# Swapping residues in an antibody against a Lachnospiraceae glutaredoxin

The target was glutaredoxin from Lachnospiraceae: MRVTLIGSHLCPDTVAAMNRLLAEGAEIEYKDILSCHRDLREYLNLRDNSPVFDEVRGTDRLGVPCFITEDGTVTLDIADVLGHR

The starting antibody Fv, numbered sequentially along each chain: VH: QVQLVQSGAEVKKPGASVKVSCKASGYNFNIHNIHWVRQAPGQGLEWMGWIVPGVPYPNFAQIFQGRVTLTRDTSISTAYMDLNRLKSDDTAVYYCARINISEETYLLTGMDVWGAGTTVTVSS VL: DIQMTQSPSSLSASVGDRVTITCQASQDIDDYLNWYQQQPGKAPKLLIYDADNLHTGVPSRFSGSGSGTDFTFTISSLQPEDIGTYYCQQDFDGFTFGGGTKLEIK

Predicted complex (target, then binder):
Amino acid sequence: MRVTLIGSHLCPDTVAAMNRLLAEGAEIEYKDILSCHRDLREYLNLRDNSPVFDEVRGTDRLGVPCFITEDGTVTLDIADVLGHR
Amino acid sequence: QVQLVQSGAEVKKPGASVKVSCKASGYNFNIHNIHWVRQAPGQGLEWMGWIVPGVPYPNFAQIFQGRVTLTRDTSISTAYMDLNRLKSDDTAVYYCARINISEETYLLTGMDVWGAGTTVTVSS
Amino acid sequence: DIQMTQSPSSLSASVGDRVTITCQASQDIDDYLNWYQQQPGKAPKLLIYDADNLHTGVPSRFSGSGSGTDFTFTISSLQPEDIGTYYCQQDFDGFTFGGGTKLEIK
């Protein structure tokens, strides 16, 4: 399966999700919000506009890791990604 | 003091490969990405790619896809650049550089620390 | 990749002169542009980040401006130690450098 992983190299949950997805044989497109302004901007557009981030907006939480499945579904829950097997 | 110390000069033949090391000190290696930039004699700076030290996912400039491998060993705070299938026009000084991340904004603020460079000469 | 076009490719000026270098991006990069100085035989060093922010320890005679696609770097009063090649670099998507401007002192 192919998935886009948006996260931060300083976020332990991002690293854990990456390792879990690799163990399941996923093909990951990784975007690091602390490494590239374009990746940060893409994340901010999602955080600002996606209903998935409704409980995140207005809080200290970033909402990472964030997953985008091959069909374009945005989720913060790795189980949703692994459930698409 | 923040420092990047690079491995010594290399002389190679066409078709060979080279591995350049970049050892970081004076800061938390896992926070700031390491970039690789080369400069052919009399030419400008050419960005090659970057690696996230805490995560094994490098990013490369398009023209280096398939020829360059970027790795790191976080236990010794060292980044590596491997370039294979060397050609004479790969003769250059190869720099590593740290990209800074502001503690206030968490935004990139430029390549604030550079290694002294590693000269790689490719000749037959 | 985003292309950066830097002008002029070389220039010669006297101590005390005002020096201006321009850089143009192939697409809108907001203000994500850095300026570096490279003295002969040395590694580059950062002067300005995000178009107009002076890096720590850099003399105030150095400045930058611009946003979008057009950027300007200025030395208000050229000093002998300012000899070298100056590079712009975008860091919006990738980290591409301009072609450089070689500055010589008359």

All structures and binding outcomes here were computed, and none was measured.

## Heavy-chain I31D and light-chain D91N

Heavy-chain I31 lay against target L10 and hydrogen-bonded to target H9 through its backbone, while light-chain D91 grazed target H37. Swapping both was predicted to be damaging, so the starting design remained the parent. D31 kept the backbone bond but lost L10, and N91 still only grazed H37. A charge beside leucine may have been unwelcome.

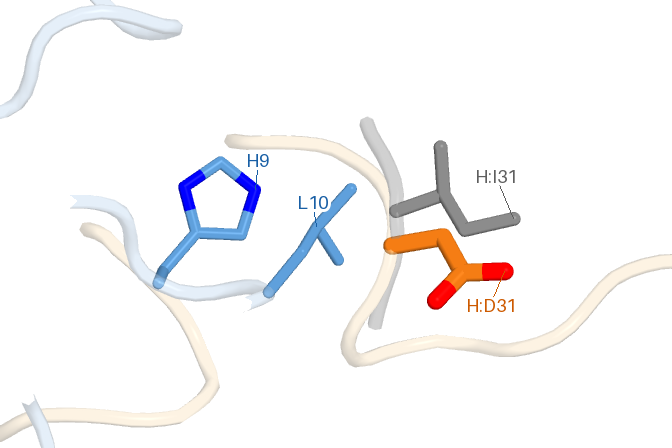
Heavy-chain I31D near target H9 and L10, with the old side chain gray, the new one orange and target residues blue. These views use one predicted model apiece and draw its polar contacts as dashes; the description keeps to bonds found in a majority of the models.

## Heavy-chain P58Y and S102D

Neither P58 nor S102 had a lasting contact with the target. This candidate was predicted to be tolerated, but offered no gain and was not kept. The new residues also stayed clear, while heavy-chain Y57 traded contact with target M18 for a hydrogen bond to the target's Y30 backbone.

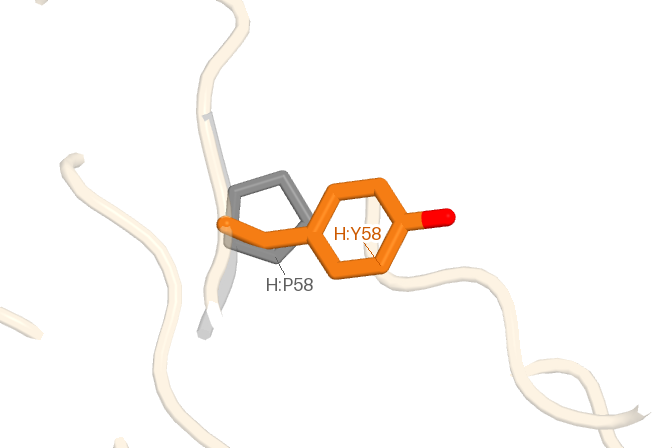
Heavy-chain P58Y, with no target residue near enough to draw.

## Heavy-chain L107D and light-chain D91K

Heavy-chain L107 brushed target L40, and light-chain D91 brushed target H37. The pair was predicted to be severely damaging. No reliable complex emerged, leaving no contacts to explain why, though both swaps altered charge at the edge of the interface.

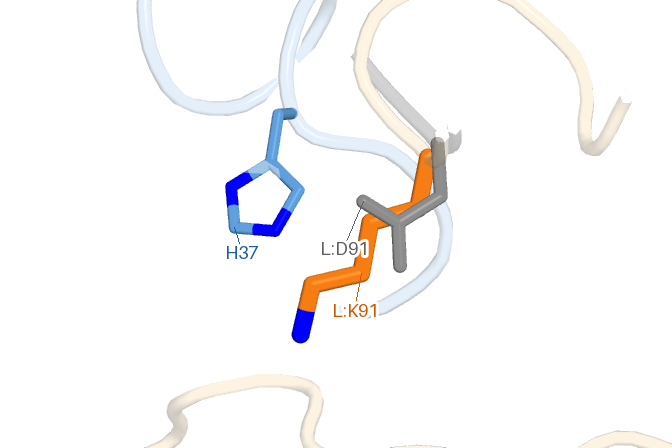
Light-chain D91K beside target H37.

## Heavy-chain V52F and L108D

V52 rested against target H9, and L108 against target C36 and H37. The prediction for this candidate was very damaging, and its placement on the target was uncertain. Phenylalanine may have been too bulky, or aspartate too costly to bury.

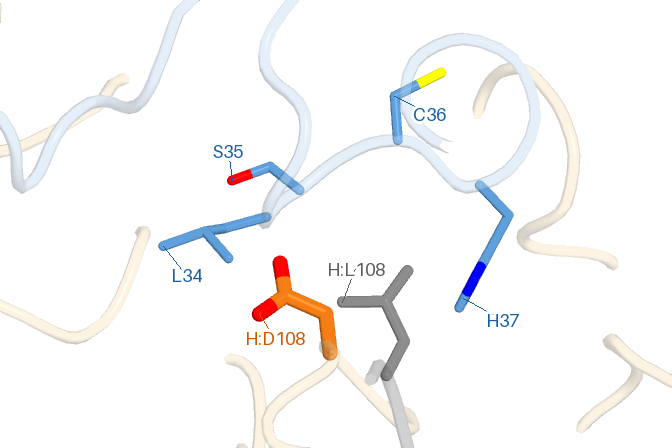
Heavy-chain L108D near target L34, S35, C36 and H37.

## Heavy-chain Y57R and light-chain D91L

Heavy-chain Y57 covered target M18 and Y30, while light-chain D91 only skimmed target H37. Together the swaps were predicted to be highly damaging, with no dependable binding arrangement. Arginine plausibly suited that greasy patch poorly, although D91L could have contributed.

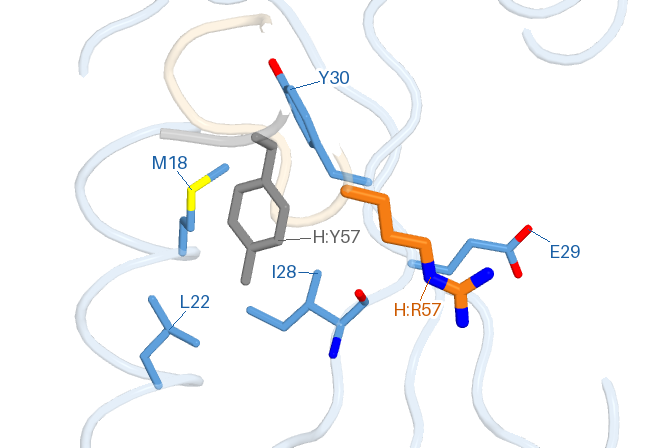
Heavy-chain Y57R, laid onto the parent's pose, near target M18, L22, I28, E29 and Y30.

## Heavy-chain I31A and N33L

I31 contacted target H9 and L10, and N33 hydrogen-bonded to target S35. Replacing them was predicted to be severely damaging, and the antibody could not be placed with confidence. Leucine's side chain cannot hydrogen-bond and alanine offers less surface, so either loss might have mattered.

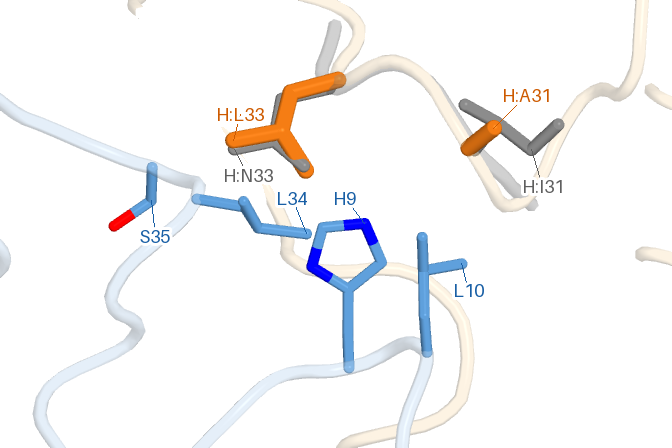
Heavy-chain N33L and I31A near target H9, L10, L34 and S35.

## Heavy-chain V52I and L108I

V52 touched target H9, while L108 leaned on target C36 and H37. These swaps were predicted to be advantageous, and the candidate became the parent. I52 reached target D32 as well as H9, I108 settled against target S35 and H37, and heavy-chain L107 closed on target L40. Small changes in hydrophobic shape probably improved the fit, though neither was tested alone.

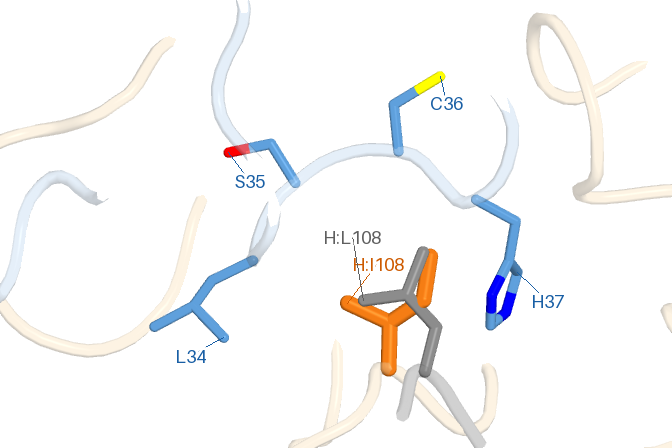
Heavy-chain L108I beside target L34, S35, C36 and H37.

## Light-chain Y32T and D91T

Y32 sat against target H37, which D91 hardly reached. Two threonines were predicted to be tolerated, and the parent stayed. T32 kept the contact, while T91 and the backbone of light-chain F92 gained hydrogen bonds to H37. Heavy-chain I108 lost target S35, which may have offset those gains.

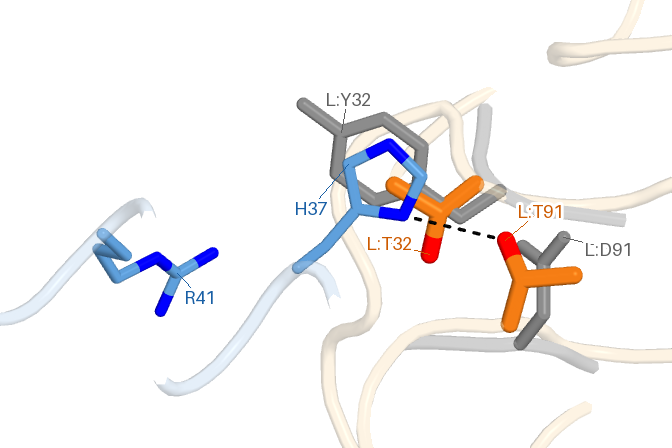
Light-chain Y32T and D91T near target H37 and R41.

## Heavy-chain V55I and light-chain F92H

Heavy-chain V55 touched target H9, M18 and Y30. Light-chain F92 lay along target H37, R38 and R41, bonding backbone to backbone with R38. The candidate was predicted to be advantageous and took over as parent.

I55 kept valine's partners, while H92 concentrated on R41, touching it and hydrogen-bonding through both backbone and side chain. Neutral histidine can accept a bond from arginine, which may have helped. Heavy-chain P56 and Y57 gained target M18 and L22 respectively, and light-chain F95 gained target C36. Heavy-chain I31, Y57 and L107 let go of target L10, Y30 and L40. Credit could not be divided between the swaps.

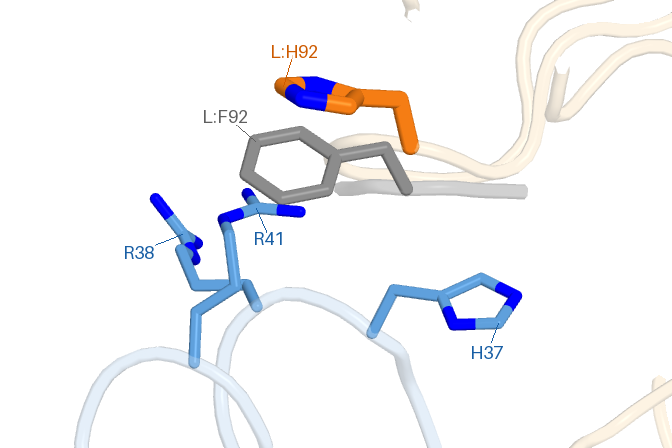
Light-chain F92H beside target H37, R38 and R41.

## Heavy-chain E103A and light-chain D91N

Heavy-chain E103 had no persistent target contact, and light-chain D91 skimmed target H37. Removing both charges was predicted to be tolerated, leaving the parent in place. Contacts were essentially unchanged, suggesting that neither charge was doing much.

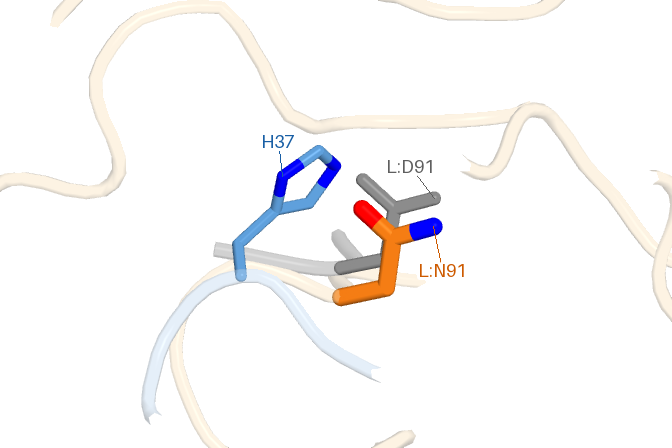
Light-chain D91N next to target H37.

## Heavy-chain I99L and E103A

Neither I99 nor E103 engaged the target steadily. This pairing was predicted to be advantageous and became the parent. L99 just reached target S35, and A103 stayed clear. Heavy-chain I52, I55 and I101 gained target S35, V15 and L34 respectively. Since E103A had brought no gain in the previous pairing, leucine may have helped by reseating the neighbouring loops.

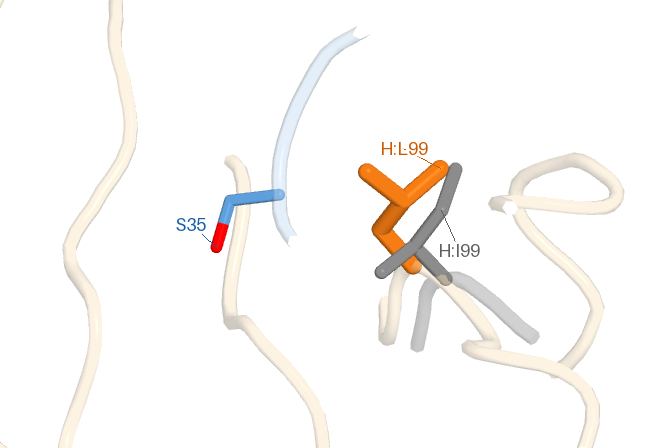
Heavy-chain I99L near target S35.

## Heavy-chain G54P and light-chain H92Y

Heavy-chain G54 grazed target H9 and V15, and light-chain H92 hydrogen-bonded to target R41. The prediction was that these swaps were damaging. P54 pressed on H9, while Y92 spread across target H37, R38 and R41 without histidine's bonds to R41. Light-chain D30 gained a salt bridge to R41, but heavy-chain I55 lost target V15 and light-chain F95 lost target C36. The missing bonds or a stiffer loop could have been responsible.

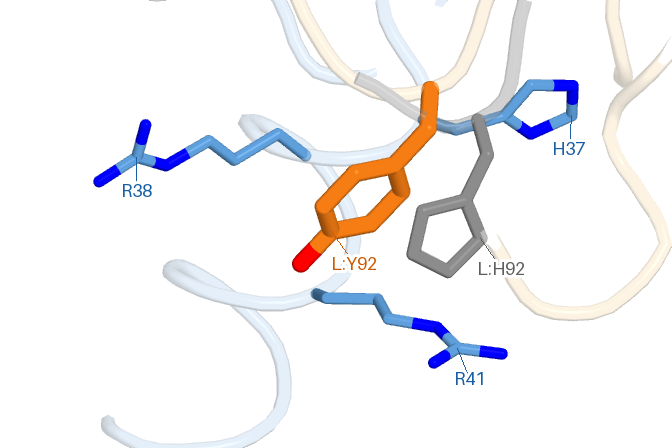
Light-chain H92Y against target H37, R38 and R41.

## Heavy-chain N33H and light-chain H92F

Heavy-chain N33 bonded to target S35, and light-chain H92 to target R41. Changing both was predicted to be strongly damaging. F92 returned to its earlier arrangement, giving up the R41 hydrogen bonds as light-chain D30 formed a salt bridge there. Heavy-chain H33 still bonded to S35, but heavy-chain I52 lost that serine, and I55 lost target V15 and M18. The larger ring at 33 may have crowded the site.

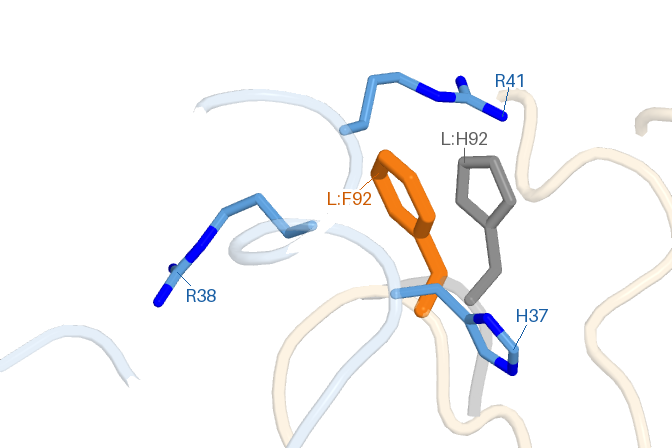
Light-chain H92F alongside target H37, R38 and R41.

## Heavy-chain N33R and L99I

N33 hydrogen-bonded to target S35, which L99 lightly touched. This candidate was predicted to be severely damaging and gave no trustworthy complex. Isoleucine at 99 had been compatible with earlier parents, so suspicion fell mainly on the long, charged arginine.

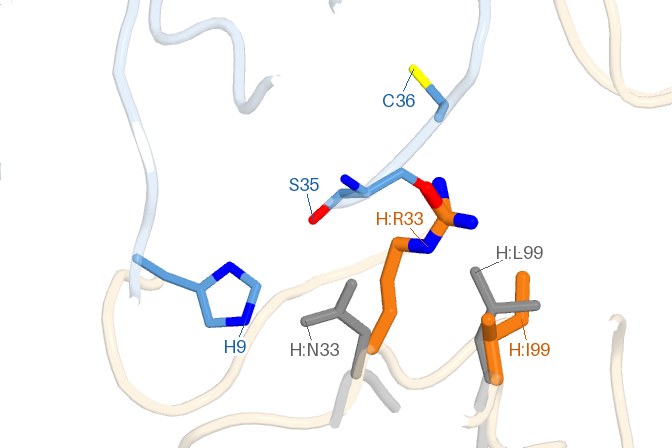
Heavy-chain N33R and L99I near target H9, S35 and C36.

## Light-chain D91E and H92K

D91 brushed target H37, while H92 held target R41. The two swaps were predicted to be damaging. E91 remained marginal, and heavy-chain I52 lost target S35. K92 still touched R41 and kept the backbone bond, but replaced the side-chain bond with a nearby positive charge, probably causing repulsion.

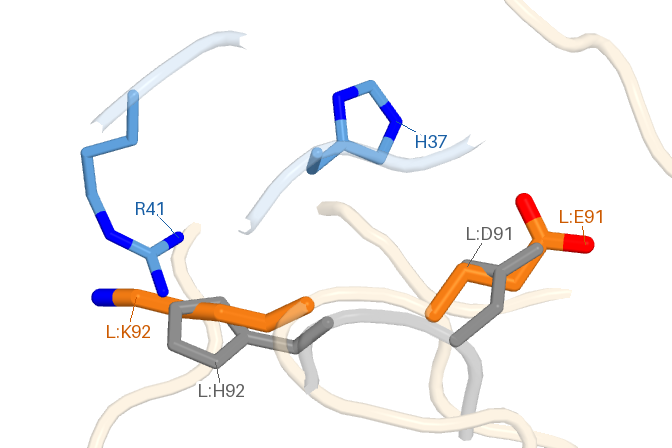
Light-chain H92K and D91E near target H37 and R41.

## Light-chain D91N and H92F

Again D91 started at the fringe of target H37, with H92 bonded to target R41. The outcome was predicted to be damaging. F92 lost those bonds and heavy-chain I52 lost target S35. Light-chain D30 bridged to R41, and heavy-chain I31 and I108 regained target L10 and C36, apparently without compensating. D91N had been tolerated in another pairing, making H92F the likelier cause. The steeper fall when H92F accompanied heavy-chain N33H also implicated that histidine.

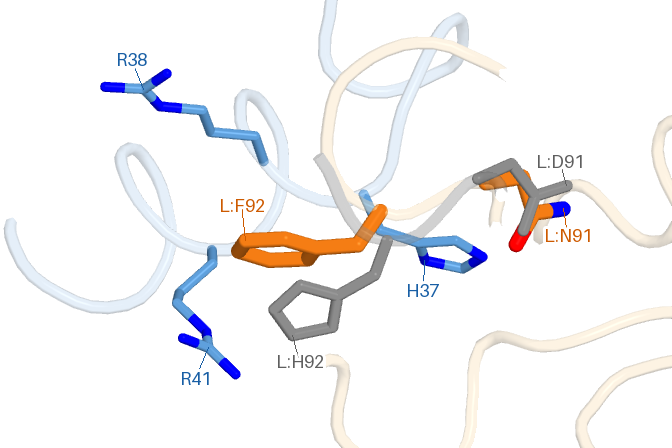
Light-chain H92F and D91N near target H37, R38 and R41.

## Heavy-chain I55M and light-chain H92N

Heavy-chain I55 nestled among target H9, T14, V15, M18 and Y30, and light-chain H92 bonded to target R41. These replacements were predicted to be tolerated, and the parent was retained. M55 kept all but T14, while heavy-chain P56 lost M18. N92 preserved the hydrogen bonds to R41, suggesting that they mattered more than a ring.

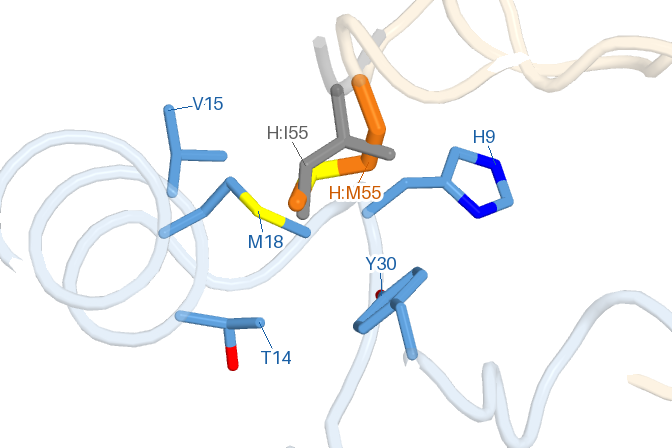
Heavy-chain I55M among target H9, T14, V15, M18 and Y30.

## Light-chain D91F and F95Q

D91 skimmed target H37, and F95 lay against target C36. The candidate was predicted to be highly damaging, with no credible placement on the target. Added bulk at 91 or lost hydrophobic surface at 95 might have been to blame.

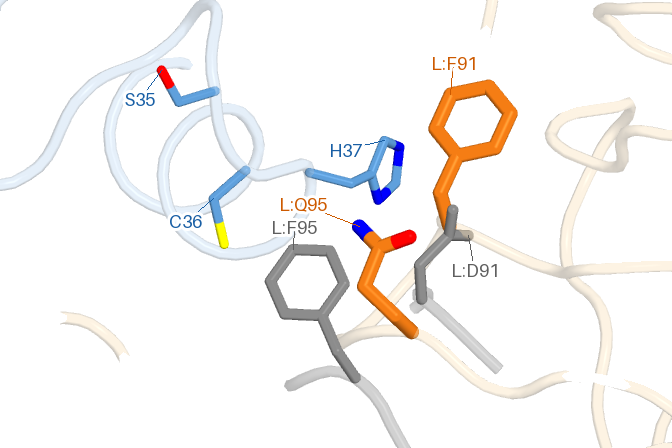
Light-chain F95Q and D91F near target S35, C36 and H37.

## The final design

The best design carried heavy-chain V52I, V55I, I99L, E103A and L108I with light-chain F92H. It was predicted to bind far better than the start, with a confidently modelled interface.

Its sequence: VH: QVQLVQSGAEVKKPGASVKVSCKASGYNFNIHNIHWVRQAPGQGLEWMGWIIPGIPYPNFAQIFQGRVTLTRDTSISTAYMDLNRLKSDDTAVYYCARLNISAETYLITGMDVWGAGTTVTVSS VL: DIQMTQSPSSLSASVGDRVTITCQASQDIDDYLNWYQQQPGKAPKLLIYDADNLHTGVPSRFSGSGSGTDFTFTISSLQPEDIGTYYCQQDHDGFTFGGGTKLEIK

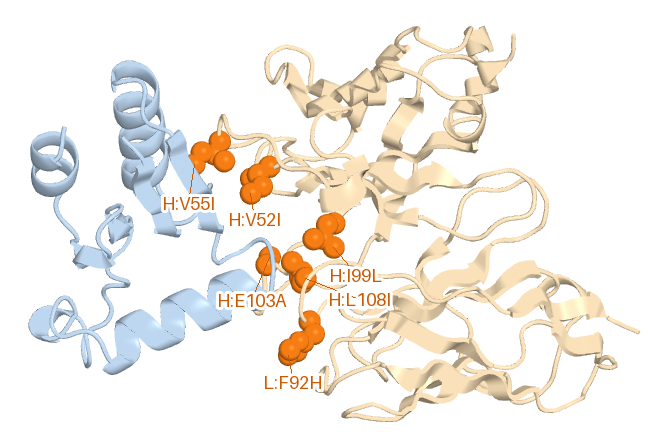
The final complex, with the target pale blue, the binder pale orange and side chains that differ from the start as orange spheres.

## What this target wants

The predictions favored hydrophobic side chains over the target patch around H9, V15, M18 and Y30: isoleucine at heavy-chain 52, isoleucine or methionine at 55, and P56 and Y57 alongside. Around target L34 to H37, they favored a small hydrogen-bonding residue at heavy-chain 33, where only asparagine fared well. That stretch was also covered by heavy-chain W50, I101 and I108 and light-chain Y32 and F95, with heavy-chain L99 close by.

At the target's arginines, the favored designs kept light-chain D93 in a salt bridge with R38 and offered R41 a neutral hydrogen-bonding partner, histidine or asparagine, at light-chain 92.

The predictions argued against phenylalanine, tyrosine or lysine in place of that partner, larger or nonpolar residues at heavy-chain 33, and new charges at hydrophobic contacts. Light-chain 91 accepted small polar residues, whereas candidates with larger ones fared worse. Because every swap came with another, these single-position preferences remain inferences.